# Editing a nanobody against coiled-coil-helix-coiled-coil-helix domain-containing protein 7

The target was coiled-coil-helix-coiled-coil-helix domain-containing protein 7 from Opiinae.

Target sequence: MAKNKSEIETVRQEAILKNPCFEESEGTRKCLEKNVYDRKPCFLYFENFKRCKQFWNIVKWTRRSEGIEPELPPPDERKKIKAEFMQKLHGQ

Starting nanobody, numbered sequentially: QVQLQESGGGVVGPGGSLRLACAFSGRNAPRTVKAWFRQTPGEERDFVAAISGSGRDKSYGDFVEGRFTITRDNAKNTVNLQMNFLKPEDTADYYCAAIYLHGYFILLLYWGQGTQVTVSS

Folding the sequences together gives this model.
């Protein structure tokens, strides 16, 4: 039996809390399911997920170096942190 | 004020090895995250490896596939990238970077000048 909506949302929120790349991993999974697990049409999803993981590791270690807790920022802070970094890395 | 200087680039045949070094200085330099990125003309910089301030945690780009090893020596203020089994695809400018936090939200990157690695067939 499928879980009720409240239980499903709770599990989803716990996953998002612990996994800053949850949406990226879900996009990859959905692409694979849509393409009968052929990886070739999903290349950009894999690259996006890979870059997401690399970025959040660097964020966590940098916050640890500075004594900031939690090391993984809570979900509501993540978009701002990523946007500021991408601006400095690529766009100024 | 963080300063970074890469060295050790050069030309090598496929399957060869190179050891890149990054000398760094500045306030908090022994505690900051260090990383290597690489760049080919017309492309964005690509992540190669990162190492935590203590040296205990490391992360590698997927294309590394176990061929590269990042290490650091905080007493000497150096970070090294040992690159083995080099492929033509590894040809790029390699940059050392130091990463720290300014305020709560802003990651700052300081870049070295880069060192060229060429793997020619």
């Amino acid at each position: 039996m499928a879980k009720n909506k409240s239980e499903i949302e709770t599990v989803r929120q716990e996953a998002i809390l612990k996994n800053p790349c949850f949406e990226e991993s879900e996009g990859t999974r959905k692409c694979l399911e849509k393409n009968v697990y052929d990886r070739k049409p999903c290349f950009l999803y894999f690259e996006n997920f890979k870059r997401c993981k690399q970025f959040w590791n660097i964020v966590k270690w940098t916050r640890r170096s500075e004594g900031i807790e939690p090391e993984l920022p809570p979900p509501d802070e993540r978009k701002k942190i990523k946007a500021e970094f991408m601006q400095k890395l690529h766009g100024q | 004020q963080v300063q970074l200087q890469e060295s050790g680039g050069g030309v090598v045949g496929p399957g060869g090895s190179l050891r890149l070094a990054c000398a760094f200085s500045g306030r908090n330099a022994p505690r900051t995250v260090k990383a290597w990125f690489r760049q080919t003309p017309g492309e964005e910089r690509d992540f190669v490896a990162a190492i935590s301030g203590s040296g205990r945690d490391k992360s590698y780009g997927d294309f590394v596939e176990g061929r590269f090893t990042i290490t650091r020596d905080n007493a000497k203020n150096t970070v090294n990238l040992q690159m083995n089994f080099l492929k033509p695809e590894d040809t790029a400018d390699y940059y050392c970077a130091a990463i720290y936090l300014h305020g709560y939200f802003i990651l700052l990157l300081y870049w070295g000048q880069g060192t060229q690695v060429t793997v020619s067939s």

All structures and binding outcomes here are computed predictions, not measurements.

1. V33T changed a CDR1 valine that lay against target W61 and T62. The candidate was a poorer predicted binder than its parent, the starting nanobody, and was dropped. Its placement was uncertain, but a hydroxyl may have been a poor substitute for a methyl group in these surroundings.

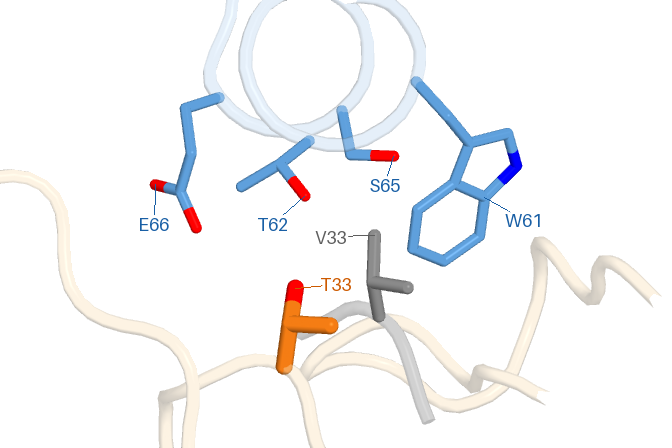
V33T near target W61, T62, S65 and E66, with the old side chain gray, the new one orange and target residues blue. These views use one predicted model apiece and draw its polar contacts as dashes; some don't hold up in repeat predictions, and the text doesn't count them.

2. In CDR3, I106W replaced an isoleucine that rested on target K88. The result was a large predicted loss. No reliable binding geometry emerged; the indole ring may have been too bulky for the site.

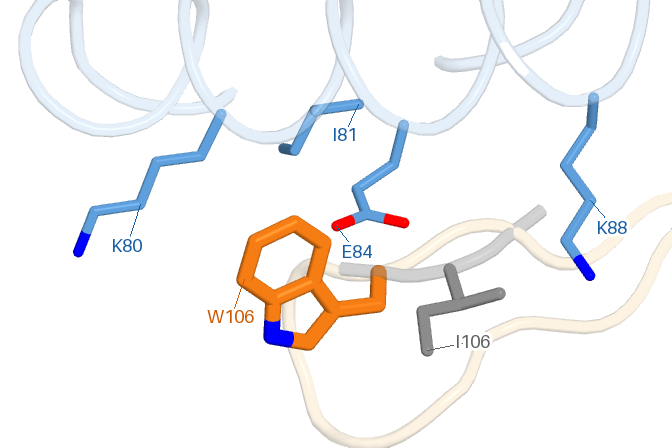
I106W beside target K80, I81, E84 and K88.

3. A50W enlarged a CDR2 alanine tucked against target I58 and W61. This was predicted to destabilize the complex severely, and the candidate could not be placed reliably. Where a methyl group already reached the target helix, tryptophan probably had no room.

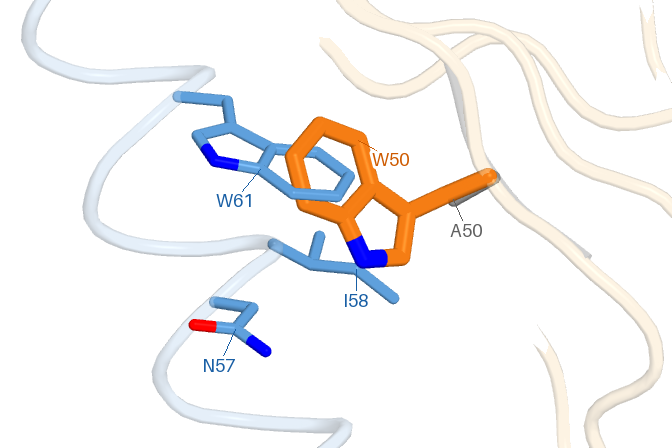
A50W superimposed on the parent's pose, with target N57, I58 and W61.

4. H102T altered a CDR3 histidine that made no lasting contact with the target. Predicted affinity decreased, and the starting nanobody remained the parent. The candidate's orientation was unresolved, and the contacts did not explain the loss.

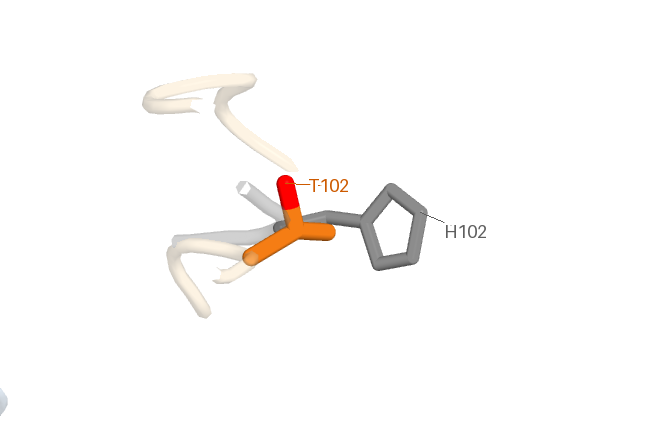
H102T superimposed on the parent's pose, with no target residue near enough to draw.

5. K58T/L101A/H102T combined the previous edit with changes to K58 in CDR2, which grazed target W61, and L101 in CDR3, which leaned on target E66. This candidate was a better predicted binder and became the parent. T58 still grazed W61, A101 lightly touched target T62, E66 and I68, and T102 just reached I68. Binder Y104 lost its hydrogen bonds to target R63 and E77 and its packing on E77. Smaller side chains may have let CDR3 settle differently, but no single edit could be credited, and H102T alone had been a predicted loss.

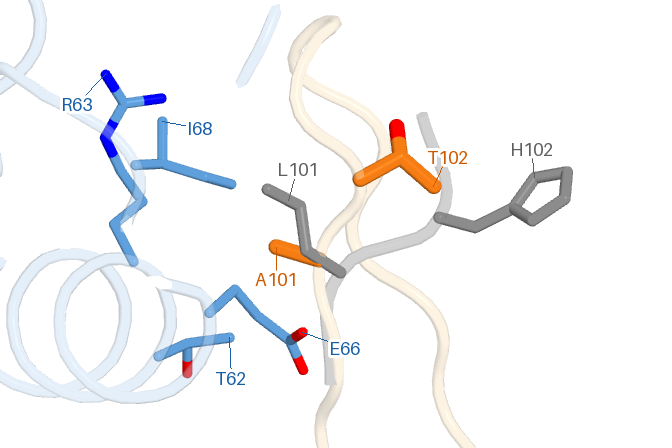
L101A and H102T near target T62, R63, E66 and I68.

6. I99M/Y100S/L108Y changed three CDR3 residues: I99 lay against target T62, Y100 brushed target T62 and E66, and L108 skimmed target K88. The combination was computed to be strongly unfavorable and was discarded. No dependable model of the complex resulted, so the cause remained open, although the edits may have disturbed the loop's shape.

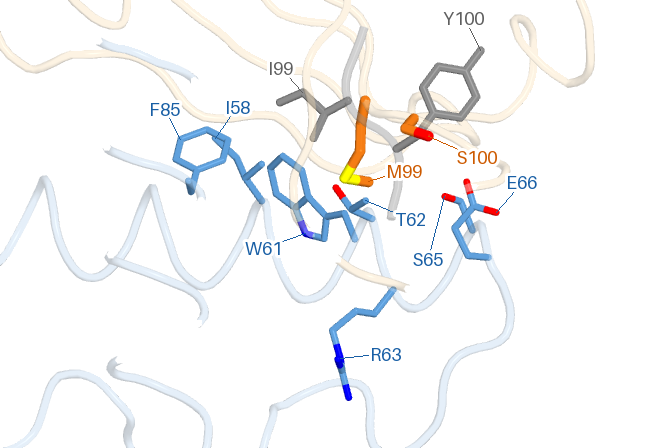
I99M and Y100S superimposed on the parent's pose, with target residues including T62, E66 and F85.

7. T32R/I51F/S52Y enlarged T32 in CDR1, marginally in contact with target S65 and E66, and two CDR2 residues: I51, which brushed target W61, and S52, which sat against it. Predicted affinity fell sharply. The binding mode was uncertain, but the added bulk plausibly crowded the helix around W61.

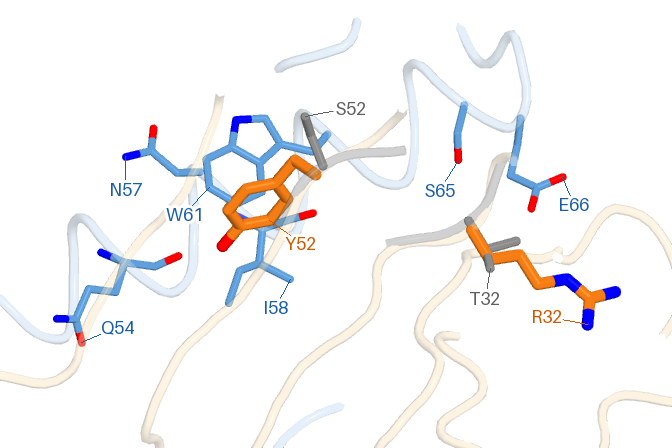
S52Y and T32R superimposed on the parent's pose, with target residues including W61, S65 and E66.

8. F105Y added a hydroxyl to a CDR3 ring that rested on target E77 and I81. Predicted affinity was essentially unchanged, and the parent was retained. Y105 lay against target K80 and I81, while binder Y104 regained its packing on E77. Binder D62 formed a salt bridge with target R51, and binder L109 lost its packing on target K88. These shifts may have offset one another.

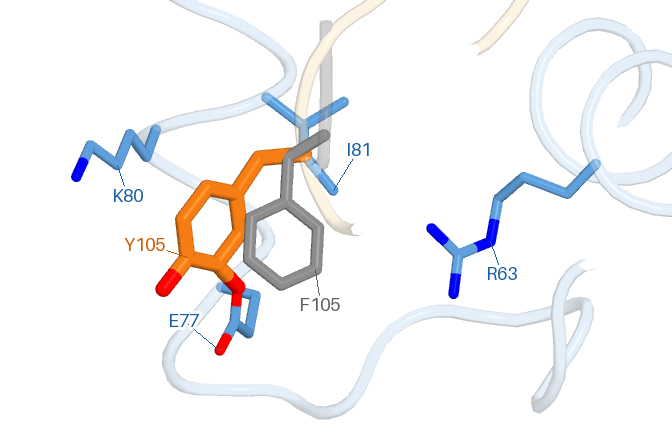
F105Y among target R63, E77, K80 and I81.

9. L109Q put an amide in place of a CDR3 leucine nestled against target F85, K88 and L89. This isolated edit brought a large predicted loss, with no well-defined complex. Phenylalanine, leucine and the aliphatic stem of lysine offer a greasy surface, which probably suited leucine far better than polar glutamine.

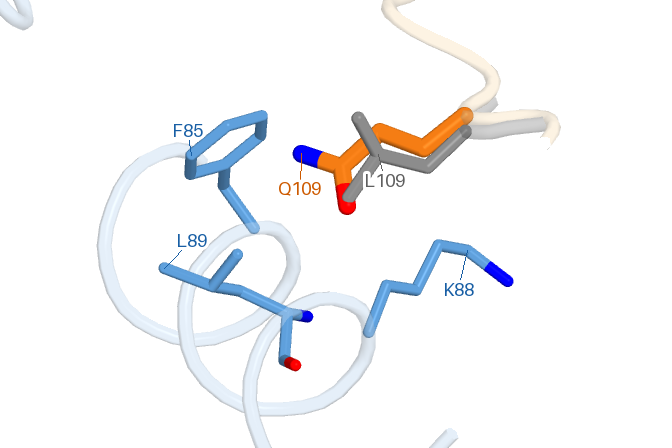
L109Q superimposed on the parent's pose, with target F85, K88 and L89.

10. Next came V33Y/S52L/T58A/A101V. In the parent, V33 lay against target W61 and T62, S52 sat against W61, T58 grazed it, and A101 lightly touched target T62, E66 and I68. The candidate was a much poorer predicted binder and could not be positioned with confidence. Three edits added bulk near the same helix, so crowding was a likely cause, though none was tested alone.

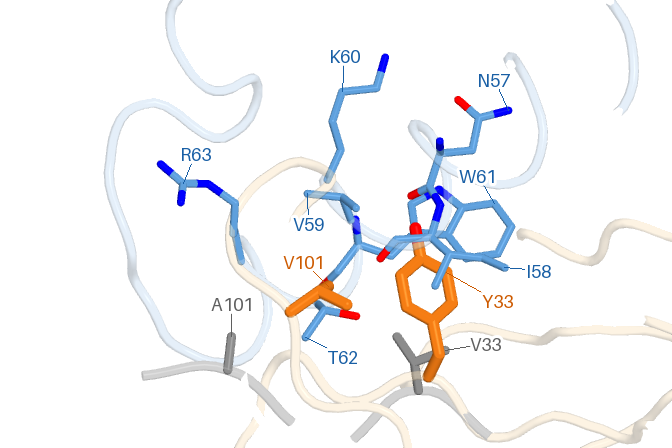
V33Y and A101V superimposed on the parent's pose, with target residues including W61, T62 and R63.

11. Y100F/T102R/F105L/I106L lay entirely in CDR3. F105 rested on target E77 and I81, whereas the others made glancing contacts: Y100 with target T62 and E66, T102 with I68, and I106 with E84 and K88. The set was computed to be about neutral and was not kept. F100 and L106 preserved the light contacts, R102 found no stable partner, and L105 covered target E77, K80 and I81. Binder A101 gained packing on E66, and binder Y104 recovered its packing and hydrogen bond with E77. The mostly conservative replacements apparently preserved the fit.

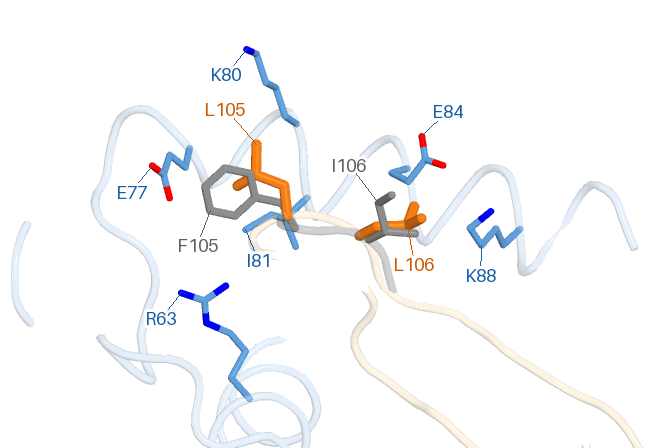
F105L and I106L with target R63, E77, K80, I81, E84 and K88.

12. Y100R replaced the CDR3 tyrosine that only brushed target T62 and E66. It was predicted to stabilize the complex, and the candidate became the parent. R100 formed a salt bridge with E66, and the backbone of binder A101 gained a hydrogen bond to the same residue. Pairing a long cationic side chain with the glutamate probably anchored this part of the loop.

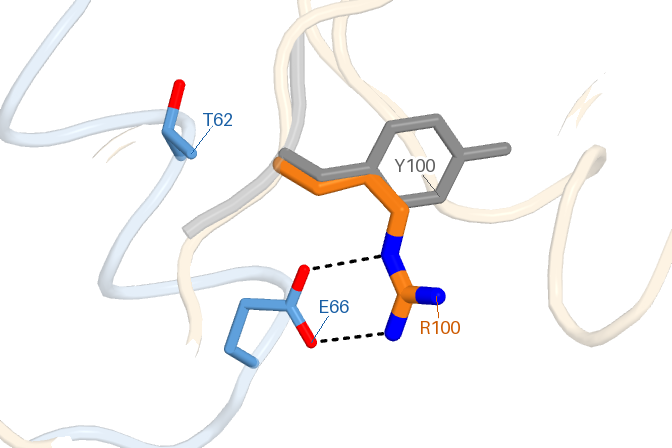
Y100R beside target T62 and E66.

13. T58S/R100L/Y104F changed T58, at the fringe of target W61; R100, paired with target E66; and Y104, which lay against target I68 and made a backbone hydrogen bond with target R63. Predicted affinity decreased greatly, and the edits were discarded. No trustworthy geometry was obtained. Leucine could not have kept the salt bridge, although the other edits may also have contributed.

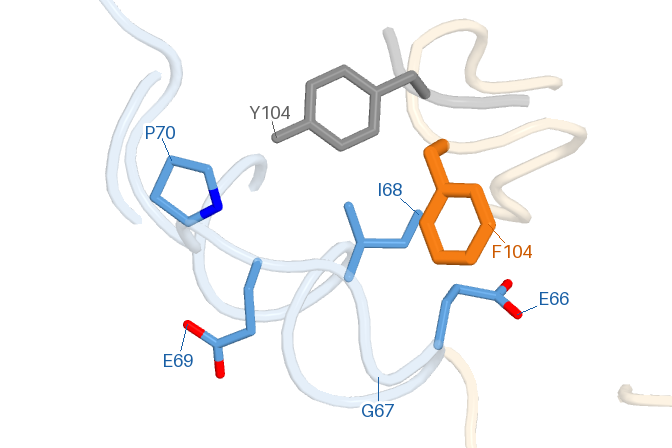
Y104F superimposed on the parent's pose, with target E66, G67, I68, E69 and P70.

14. P30R/T32A/V33T/G53A edited CDR1 and CDR2. P30 and G53 had no persistent target contact, T32 skimmed target S65, and V33 lay against target W61 and T62. The outcome was a predicted gain, and this candidate became the parent. T33 hydrogen-bonded to T62, A53 just reached S65, and binder A101 gained packing on target R63, while R30 and A32 made no lasting contact. Because V33T alone had been a predicted loss in the starting nanobody, any benefit from its hydroxyl probably depended on the accompanying or earlier edits.

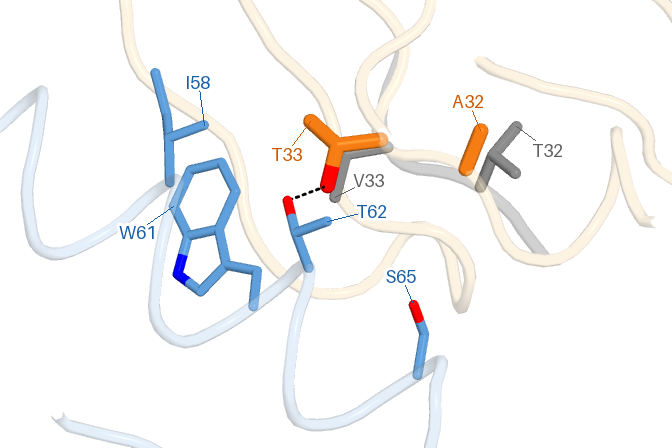
V33T and T32A near target I58, W61, T62 and S65.

15. D57E/R100A/L109S involved D57 in CDR2, which lay against target W61 and formed a salt bridge with target R64; R100, paired with target E66; and L109, seated on target F85, K88 and L89. The set was computed to be unfavorable and was not adopted. E57 preserved the aspartate's contacts, but A100 merely brushed target T62 and E66, and S109 retained only K88. Binder A101 lost its hydrogen bond to E66 and its packing on target R63, and binder F105 left target P73, although binder R45 gained contact with L89. Losing both the charge pair and the nonpolar cover was the likeliest explanation.

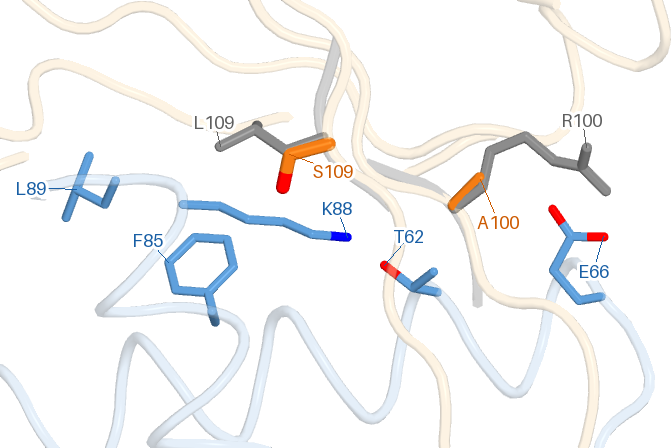
L109S and R100A with target T62, E66, F85, K88 and L89.

16. In T33S/I51Q/A53S/R100H, the old T33 hydrogen-bonded to target T62, I51 brushed target W61, A53 skimmed target S65, and R100 paired with target E66. A large predicted loss followed. The first three positions kept their contacts, and H100 lay against E66 with a hydrogen bond replacing the salt bridge. Binder R31 lost its backbone hydrogen bond to S65, and binder F105 left target P73 and P74, while binder D46 gained a salt bridge with target R51. Mostly uncharged histidine was probably a weaker partner for E66, and glutamine at 51, usually an inward-facing position, may have unsettled CDR2.

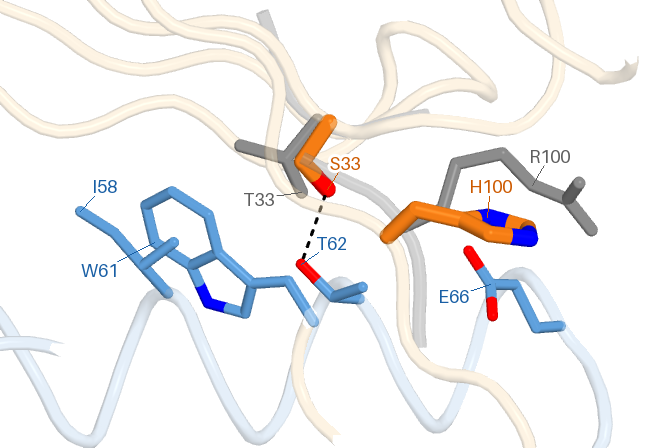
T33S and R100H with target I58, W61, T62 and E66.

17. S52Y/A101N/L107Q changed S52, which sat against target W61, and two CDR3 residues. A101 lay against target T62 and R63, with a backbone hydrogen bond to E66. L107 contacted target F55, I81 and F85, with a backbone hydrogen bond to K88. The candidate was a far poorer predicted binder, and its placement was unresolved. Crowding at 52 or 101, or an amide in the nonpolar site at 107, could each have been responsible.

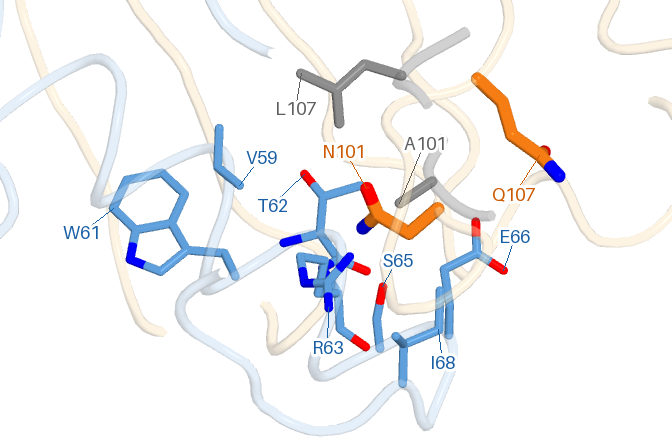
L107Q and A101N superimposed on the parent's pose, with target residues including T62, R63 and E66.

The best design overall was candidate 14, which carried P30R/T32A/V33T/G53A/K58T/Y100R/L101A/H102T. It was a much better predicted binder than the starting nanobody, and its interface was modelled with confidence.

Final sequence: QVQLQESGGGVVGPGGSLRLACAFSGRNARRATKAWFRQTPGEERDFVAAISASGRDTSYGDFVEGRFTITRDNAKNTVNLQMNFLKPEDTADYYCAAIRATGYFILLLYWGQGTQVTVSS

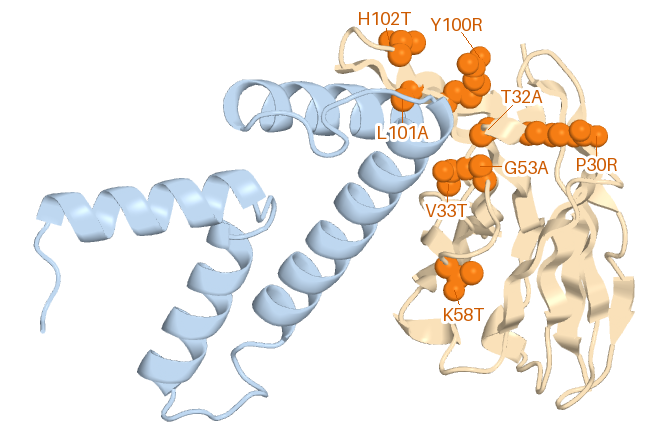
The final complex, with the target pale blue, the binder pale orange and side chains that differ from the start as orange spheres.

For this target, the predictions favor nonpolar CDR3 side chains over the hydrophobic surface formed by target F55, I81, F85 and L89. Binder I99, L107 and L109 covered it, with framework F37 and W111 adjoining L89. Binder F105 reached target P73, P74 and I81; tyrosine was tolerated there in an earlier parent, as was leucine within a set of edits.

Along the target helix bearing I58 and W61, the predictions favor compact residues at binder positions 33, 50, 52 and 101, with threonine at 33 supported only in the edited background. They also favor complementary charges, most clearly binder R100 against target E66. An acidic residue at binder 57 paired with target R64, and binder D62 paired with target K50.

The predictions disfavor tryptophan at binder 50 or 106 and a polar side chain at 109. On the less direct evidence of combined edits, they also argue against bulk at 52, an amide at 107 and giving up the arginine at 100.